# Interface substitutions in a nanobody designed against an Amycolatopsis anti-anti-sigma factor

Target, the anti-anti-sigma factor: MTALRAIWTTPDPRTLRGALSGDLDQVTGDDLLTELTAQLTPGLDDVRLDCGTLGHCDSYGLSILLMIARRVRASGANLHLDERPPELERLLHQTRTLDFLTARAPAE

Starting nanobody: EVQLLESGGGEVQPGGSLRLSCAASGFTVRTSILSWYRQAPGKQREWVSIIFLEGITTYAESVKGRFTISRDNAKNTLYLQMSSLRAEDTAVYYCARIGFSDDNDFSEKSQYWGQGTLVTVKP

Computed backbone of the complex, before any changes:
């Protein structure tokens, strides 16, 4: 119920996709960060997190997303948060984090 | 009990600098999400900056490049370094701790707040 699950796929050689379901919070967030970090390879252009079935995301969960964005950008890829539910949209707007989360990777 | 105590406000000339401090007790600054807000006379309180875990920071566009949020974990203290100050920066500045369970209401009324410190930028 509150457990977070990520299903990782590679729809093409330069894209990593993770479909998220469950809650992203203090209980689940560190594992997501670890899983994503293990999936990152040089040569990815895009990392797409499908948030369509993501449940609750609290401020800890947001910090995890920010850490993910930092790592994805450092690897040379762009992070996308697809299908964001209304609750997540509100959190990103209220905290002014959307620009950080979707910032392009530094010039290569 | 959670307490936040702001200090470092004062009068400064345009173009000047100030560093605001927010001493925290009852919780650990290192593992908290913390923010600065400000309220000018007759205006709504507005967001200035947020510091997240691992030192990730965000800034309001009006202060980006001029203000720096930071923390000193050894002193359990949050800072706002302000530079290139302008008349429109005159306000009471508040620090706040964002609760994990209260993220959906990021407005000024749902967070732990200090009493504020006045910054006046004089012509």
């Amino acid at each position: 119920m509150t457990a977070l699950r990520a299903i990782w796929t590679t729809p093409d050689p330069r894209t990593l996709r993770g479909a998220l379901s469950g809650d992203l919070d203090q209980v689940t967030g560190d594992d997501l960060l670890t899983e994503l970090t293990a999936q990152l390879t040089p040569g990815l252009d895009d990392v797409r997190l499908d948030c369509g079935t993501l449940g609750h995301c609290d401020s800890y969960g947001l910090s995890i997303l920010l850490m993910i964005a930092r790592r994805v950008r450092a690897s040379g890829a762009n992070l996308h948060l697809d299908e964001r539910p209304p609750e997540l949209e509100r959190l990103l707007h209220q905290t002014r984090t959307l620009d950080f989360l979707t910032a392009r990777a530094p010039a290569e | 009990e959670v307490q936040l105590l702001e200090s470092g406000g004062g009068e400064v000339q345009p173009g000047g600098s100030l560093r605001l401090s927010c001493a925290a007790s009852g919780f650990t600054v290192r593992t908290s999400i913390l923010s600065w807000y400000r309220q000018a006379p007759g205006k709504q309180r507005e967001w200035v900056s947020i510091i997240f875990l691992e030192g990730i920071t965000t800034y309001a566009e009006s202060v980006k490049g001029r203000f720096t949020i930071s923390r000193d974990n050894a002193k359990n203290t949050l800072y706002l370094q302000m530079s290139s100050l302008r008349a429109e920066d005159t306000a009471v500045y508040y620090c706040a701790r964002i609760g994990f369970s209260d993220d959906n209401d990021f407005s000024e009324k749902s967070q732990y707040w200090g009493q504020g410190t006045l910054v006046t930028v004089k012509p």

The target site comprised a largely nonpolar helical face from Ser59 to Met67, the basic residues Arg70 and Arg71, and a neighbouring patch around Thr95, Arg96 and Thr97. The binder approached it mainly through CDR2 and CDR3. Numbering is sequential along each chain and follows no antibody scheme.

All structures were computed, so every effect on binding is a prediction rather than a measurement. Each step was compared with the parent sequence, the best design up to that point.

## The Thr95 patch and the helical face

The first step, serine in place of binder Phe106, was predicted to weaken the interaction. The phenyl ring had rested against target Thr95, whereas the variant could not be placed reliably. A small polar side chain probably left that surface uncovered.

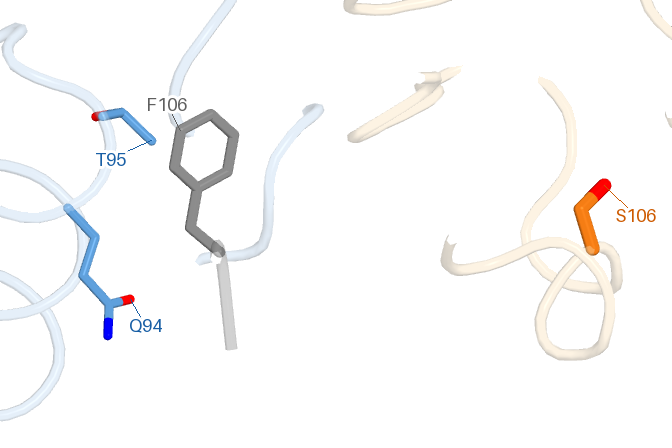
Serine (orange) in place of Phe106 (gray), overlaid on the parent pose, with target Gln94 and Thr95 in blue. Only one of the repeated predictions is pictured each time, with dashes for its possible hydrogen bonds; a bond that most other predictions lack is treated as absent in the text.

The mutant with histidine in place of binder Thr58 and leucine in place of Asp103 was expected to bind less avidly than the parent sequence. Thr58 had contacted target Thr97, and Asp103 had hydrogen-bonded to target Ser59, which a leucine side chain cannot do. No dependable complex emerged, and the two effects could not be separated.

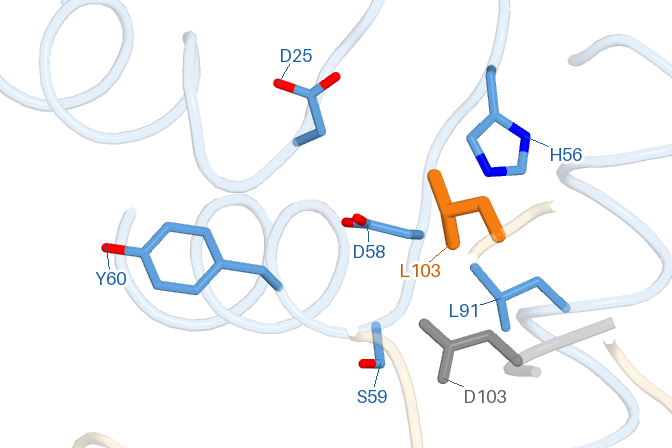
Leucine in place of Asp103, overlaid on the parent pose near target His56, Asp58, Ser59 and Tyr60.

In silico, histidine in place of binder Ile50 lowered affinity. Isoleucine had lain against target Thr95, and the variant's position was uncertain. A flat, polar ring may have fitted poorly in that space.

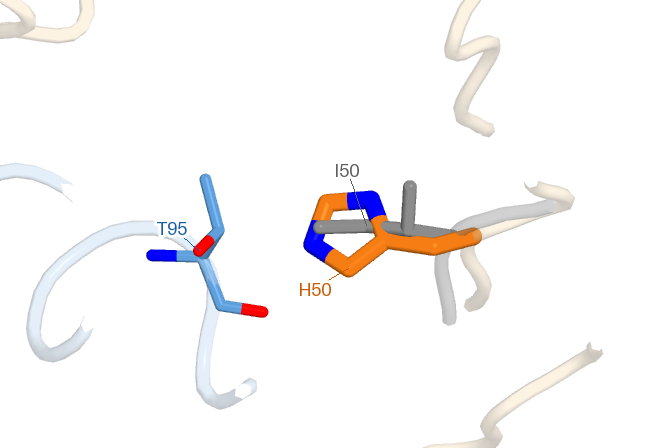
Histidine in place of Ile50, with target Thr95.

When arginine in place of binder Gly55 and tryptophan in place of Phe106 were introduced, predicted binding held roughly steady. Arginine, like glycine, only grazed target Arg70. Tryptophan kept the contact with target Thr95 and also reached Ser59 and Leu91, suggesting room for a larger aromatic ring. Neither substitution was retained.

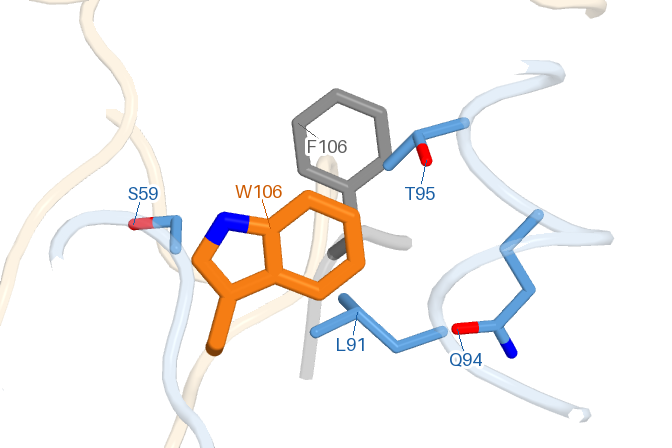
Tryptophan in place of Phe106, with the parent overlaid on the new pose beside target Ser59, Leu91, Gln94 and Thr95.

With threonine engineered in place of Leu53, the binder was modelled as a looser partner. Leucine had covered target Tyr60, Ser63 and Met67, but the variant had no convincing placement. Threonine was probably too short and polar for this surface.

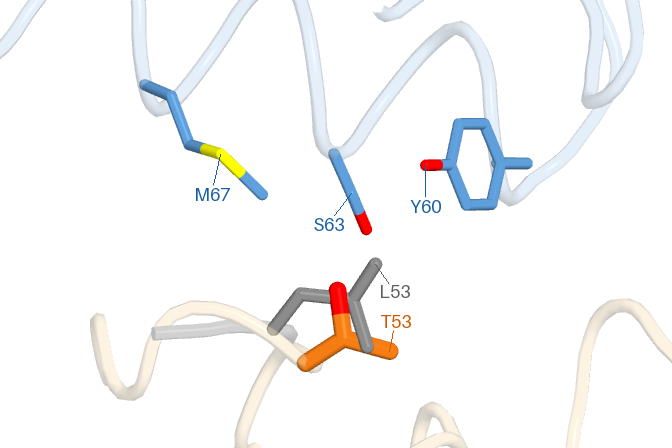
Threonine in place of Leu53, overlaid on the parent pose with target Tyr60, Ser63 and Met67.

In predicted binding, asparagine in place of Leu53 with glutamine in place of Asp103 made the binder inferior to the parent sequence. The pair replaced both the leucine against the target helix and the carboxylate bonded to target Ser59, and the complex became ill defined. Either substitution could have been responsible.

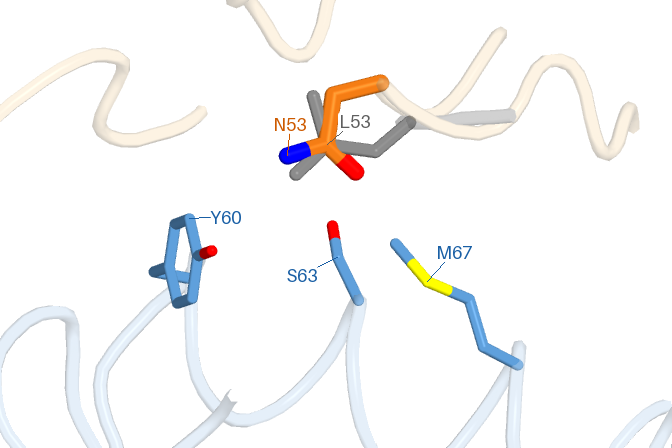
Asparagine in place of Leu53, overlaid on the parent pose with target Tyr60, Ser63 and Met67.

## CDR3 near Ser59 and the CDR2 surface

Proline in place of binder Gly99, together with alanine in place of Asp102, greatly strengthened the predicted interaction. Glycine had only brushed target Ser59, whereas the proline backbone hydrogen-bonded to it. Asp102 had lacked a stable contact, and alanine lightly touched target His56 and Asp58. Loop stiffening or reduced repulsion from Asp58 may have helped, but neither substitution was tested alone. Both were carried forward.

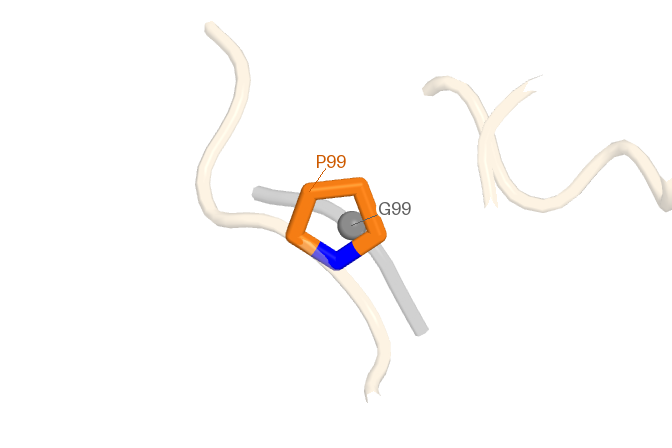
Proline in place of Gly99, with no target residue close enough to draw.

The mutant with histidine alone in place of binder Thr58 was expected to bind far less avidly than the new parent sequence. Threonine had hydrogen-bonded to the backbone of target Thr95 while touching Thr97, and the variant could not be positioned with confidence. This suggested a need for a compact hydroxyl-bearing residue, which may also have mattered in the second step.

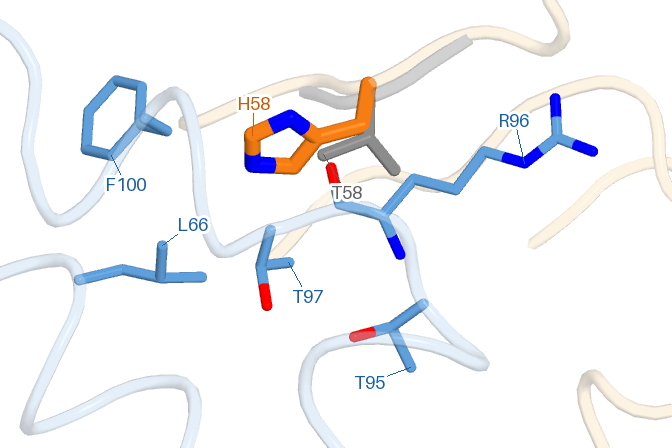
Histidine in place of Thr58, overlaid on the parent pose near target Thr95, Arg96 and Thr97.

In silico, aspartate in place of binder Gly55 raised affinity, and it was retained. Glycine had skimmed target Arg70, while aspartate made no persistent contact; elsewhere, binder Thr58 gained packing against target Arg96. Longer-range attraction to the target's arginines was plausible, but the local contacts did not explain the gain.

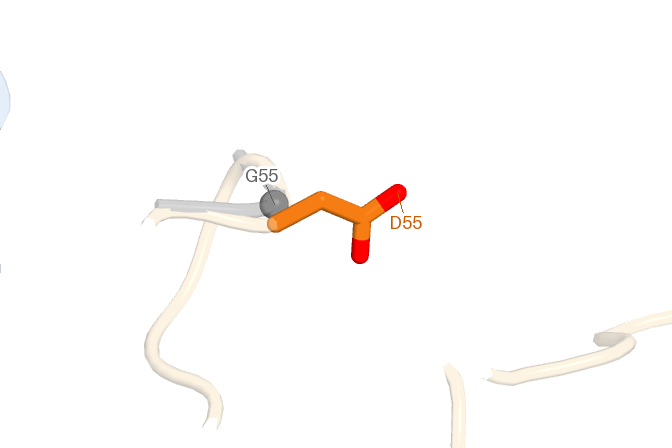
Aspartate in place of Gly55, with no target residue close enough to draw.

When methionine was introduced in place of binder Glu54, predicted binding declined sharply. Methionine preserved the packing against target Met67 and the backbone hydrogen bond to Arg70, but lost the salt bridges to Arg70 and Arg71. Target Arg96 also lost its packing with binder Thr58 and its salt bridge with binder Glu61. The negative charge therefore appeared important for seating the binder.

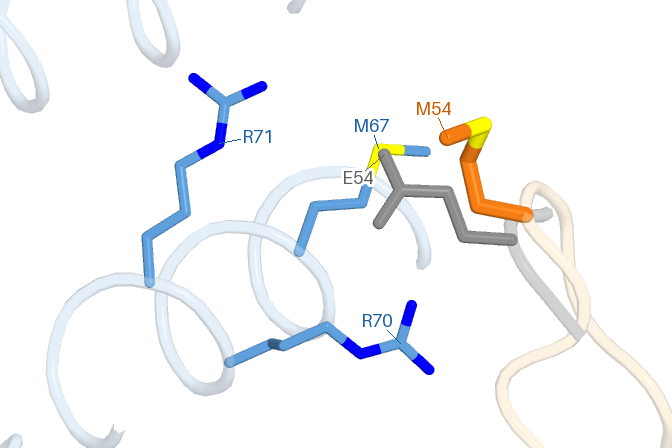
Methionine in place of Glu54, with target Met67, Arg70 and Arg71.

With valine engineered in place of Phe52, the binder became a far looser partner in the model. The ring had spanned target Leu62, Leu66 and Thr97, and no reliable arrangement was found without it. Valine, although hydrophobic, was probably too small to bridge these residues.

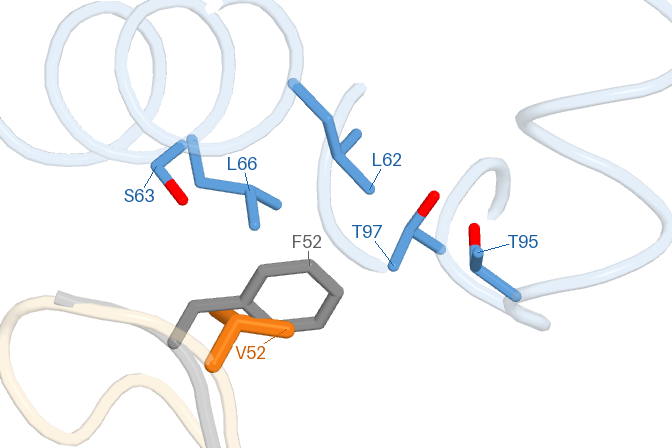
Valine in place of Phe52, with target Leu62, Ser63, Leu66, Thr95 and Thr97.

## The CDR3 loop and its neighbours

For predicted binding, isoleucine in place of Asp105 made the binder superior to the parent sequence, and it was kept. Aspartate had made only glancing contact with target Arg90 and Gln94, whereas isoleucine settled against Thr95, whose methyl group may suit a nonpolar neighbour. Binder Phe100 gained a main-chain hydrogen bond with target Ser59, and binder Phe106 shifted from target Leu91 to Gln94, suggesting a wider adjustment of the loop.

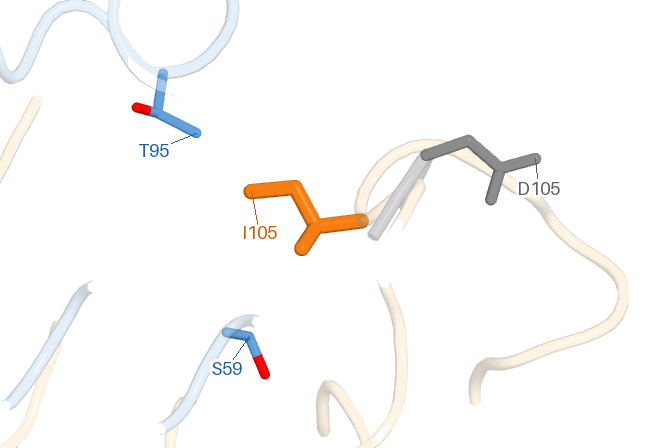
Isoleucine in place of Asp105, with the parent overlaid on the new pose beside target Ser59 and Thr95.

Threonine in place of binder Ala102 left the predicted interaction essentially unchanged. Both residues hydrogen-bonded backbone to backbone with target Ser59, a contact that need not depend on the side chain. Alanine stayed in the parent sequence.

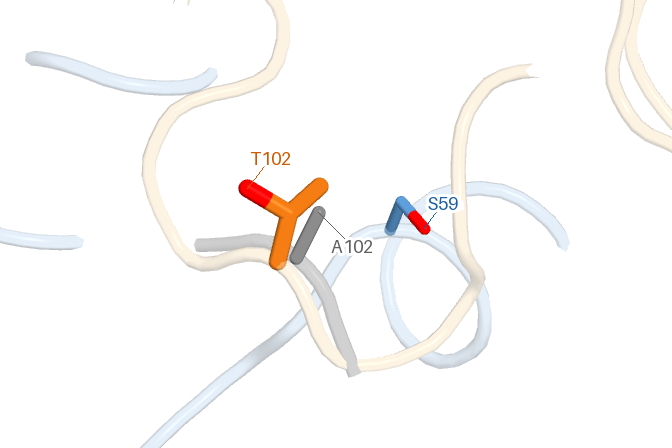
Threonine in place of Ala102, with target Ser59.

The mutant with aspartate in place of binder Thr58 and valine in place of binder Phe100 was expected to bind far less avidly. Thr58 had engaged target Thr95 and Thr97, while Phe100 had lain against target Gln26 and Tyr60 and bonded through its backbone to Ser59. Separate parts of the interface changed at once and no trustworthy pose resulted, so the loss could not be apportioned.

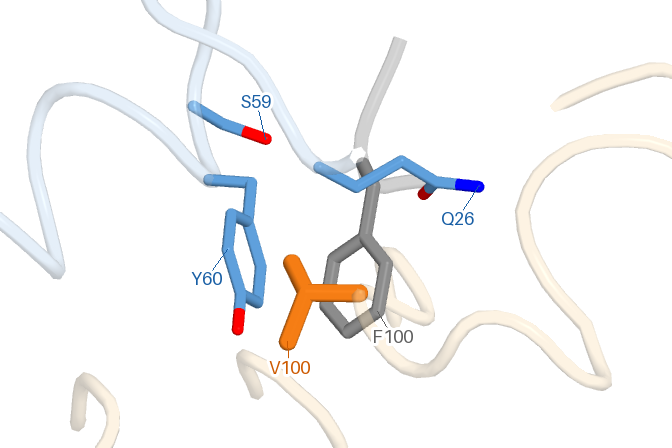
Valine in place of binder Phe100, overlaid on the parent pose with target Gln26, Ser59 and Tyr60.

In silico, proline in place of binder Phe100 lowered affinity. The ring packing and backbone hydrogen bonds gave way to marginal contacts with target Gln26, Asp58, Ser59 and Tyr60. Proline lacks both an aromatic ring and an amide hydrogen, and either absence may have mattered.

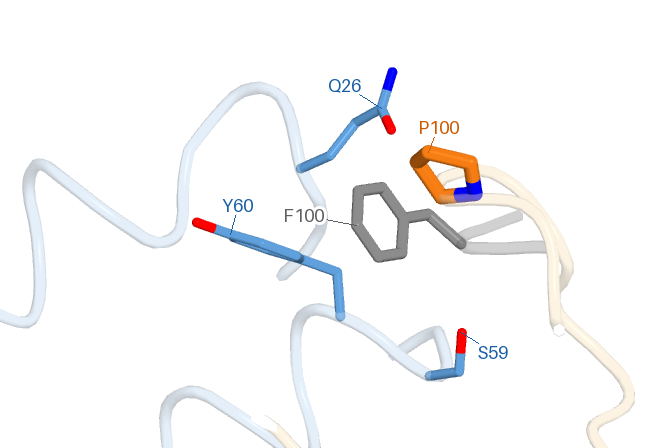
Proline in place of binder Phe100, with target Gln26, Ser59 and Tyr60.

## Along the helix from Ser59 to Leu66

When lysine was introduced in place of binder Phe52, computed binding declined steeply. Phenylalanine had covered target Leu62, Ser63, Leu66 and Thr97, and the variant had no well-defined pose. A charge beside the leucines was probably unfavorable, and together with the valine result this pointed to a need for nonpolar bulk.

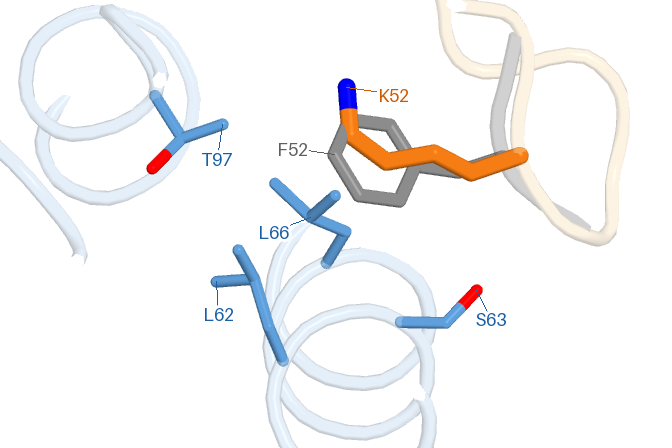
Lysine in place of Phe52, overlaid on the parent pose with target Leu62, Ser63, Leu66 and Thr97.

With histidine engineered in place of Ile33 in CDR1, the binder was predicted to be a tighter partner, and the substitution was carried forward. Histidine kept isoleucine's packing against target Ser59 and added hydrogen bonds to Ser59 and Ser63. Pairing with these serines apparently outweighed the lost contact between binder Phe52 and target Ser63.

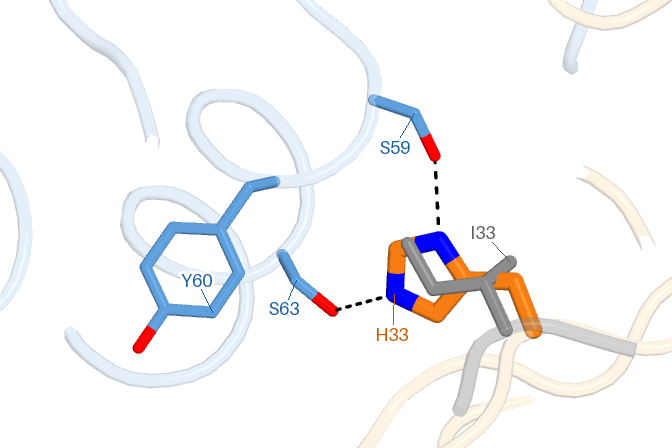
Histidine in place of Ile33, with target Ser59, Tyr60 and Ser63.

In modelled binding, glycine in place of binder Phe100 made the design far inferior to the parent sequence. Main-chain hydrogen bonds with target Ser59 and Tyr60 persisted, and binder Gly100 and Pro99 added backbone bonds to Ser59, but packing against target Gln26 and Tyr60 disappeared. Backbone bonding seemingly could not compensate for the missing ring.

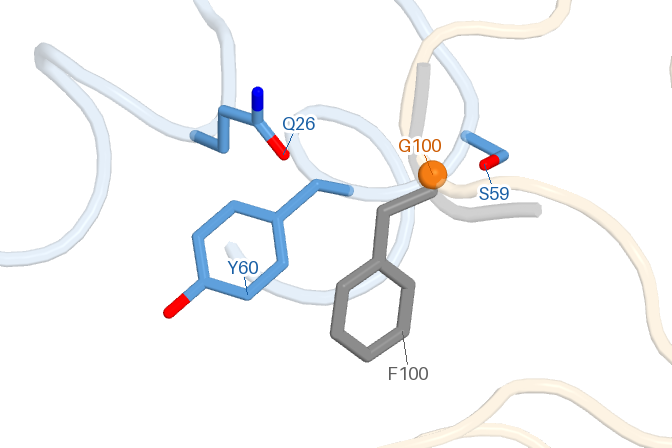
Glycine in place of binder Phe100, with target Gln26, Ser59 and Tyr60.

## The interface as a whole

The best design carried His33, Asp55, Pro99, Ala102 and Ile105, and was predicted to bind far better than the starting nanobody, with a confidently modelled interface.

Its sequence was: EVQLLESGGGEVQPGGSLRLSCAASGFTVRTSHLSWYRQAPGKQREWVSIIFLEDITTYAESVKGRFTISRDNAKNTLYLQMSSLRAEDTAVYYCARIPFSADNIFSEKSQYWGQGTLVTVKP

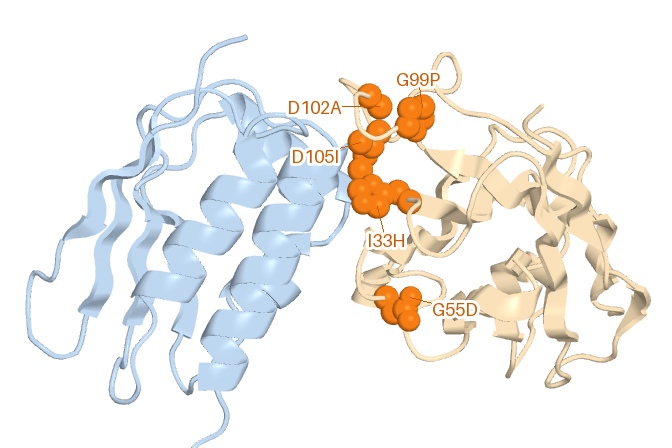
The whole final complex, with the target pale blue, the binder pale orange and side chains that differ from the start as orange spheres.

The predictions favored large nonpolar binder residues along the target helix: Phe52 against Leu62 and Leu66, Leu53 against Tyr60 and Met67, and Phe100 against Tyr60 and nearby Gln26. Around the target's Thr95 patch, they favored aliphatic residues at binder positions 50 and 105, an aromatic ring at 106, and threonine at 58.

Among polar residues, they preferred binder Glu54 opposite target Arg70 and Arg71, an adjacent aspartate at 55, and histidine at 33 to pair with target Ser59 and Ser63. They also favored a CDR3 backbone bonded to target Ser59 and Tyr60, with binder Pro99 and Ala102 supported as a pair and threonine tolerated at 102. They argued against small or polar replacements at binder positions 52, 53 and 106, histidine at 50 or 58, loss of the charge at 54, and removal of the aromatic ring at 100.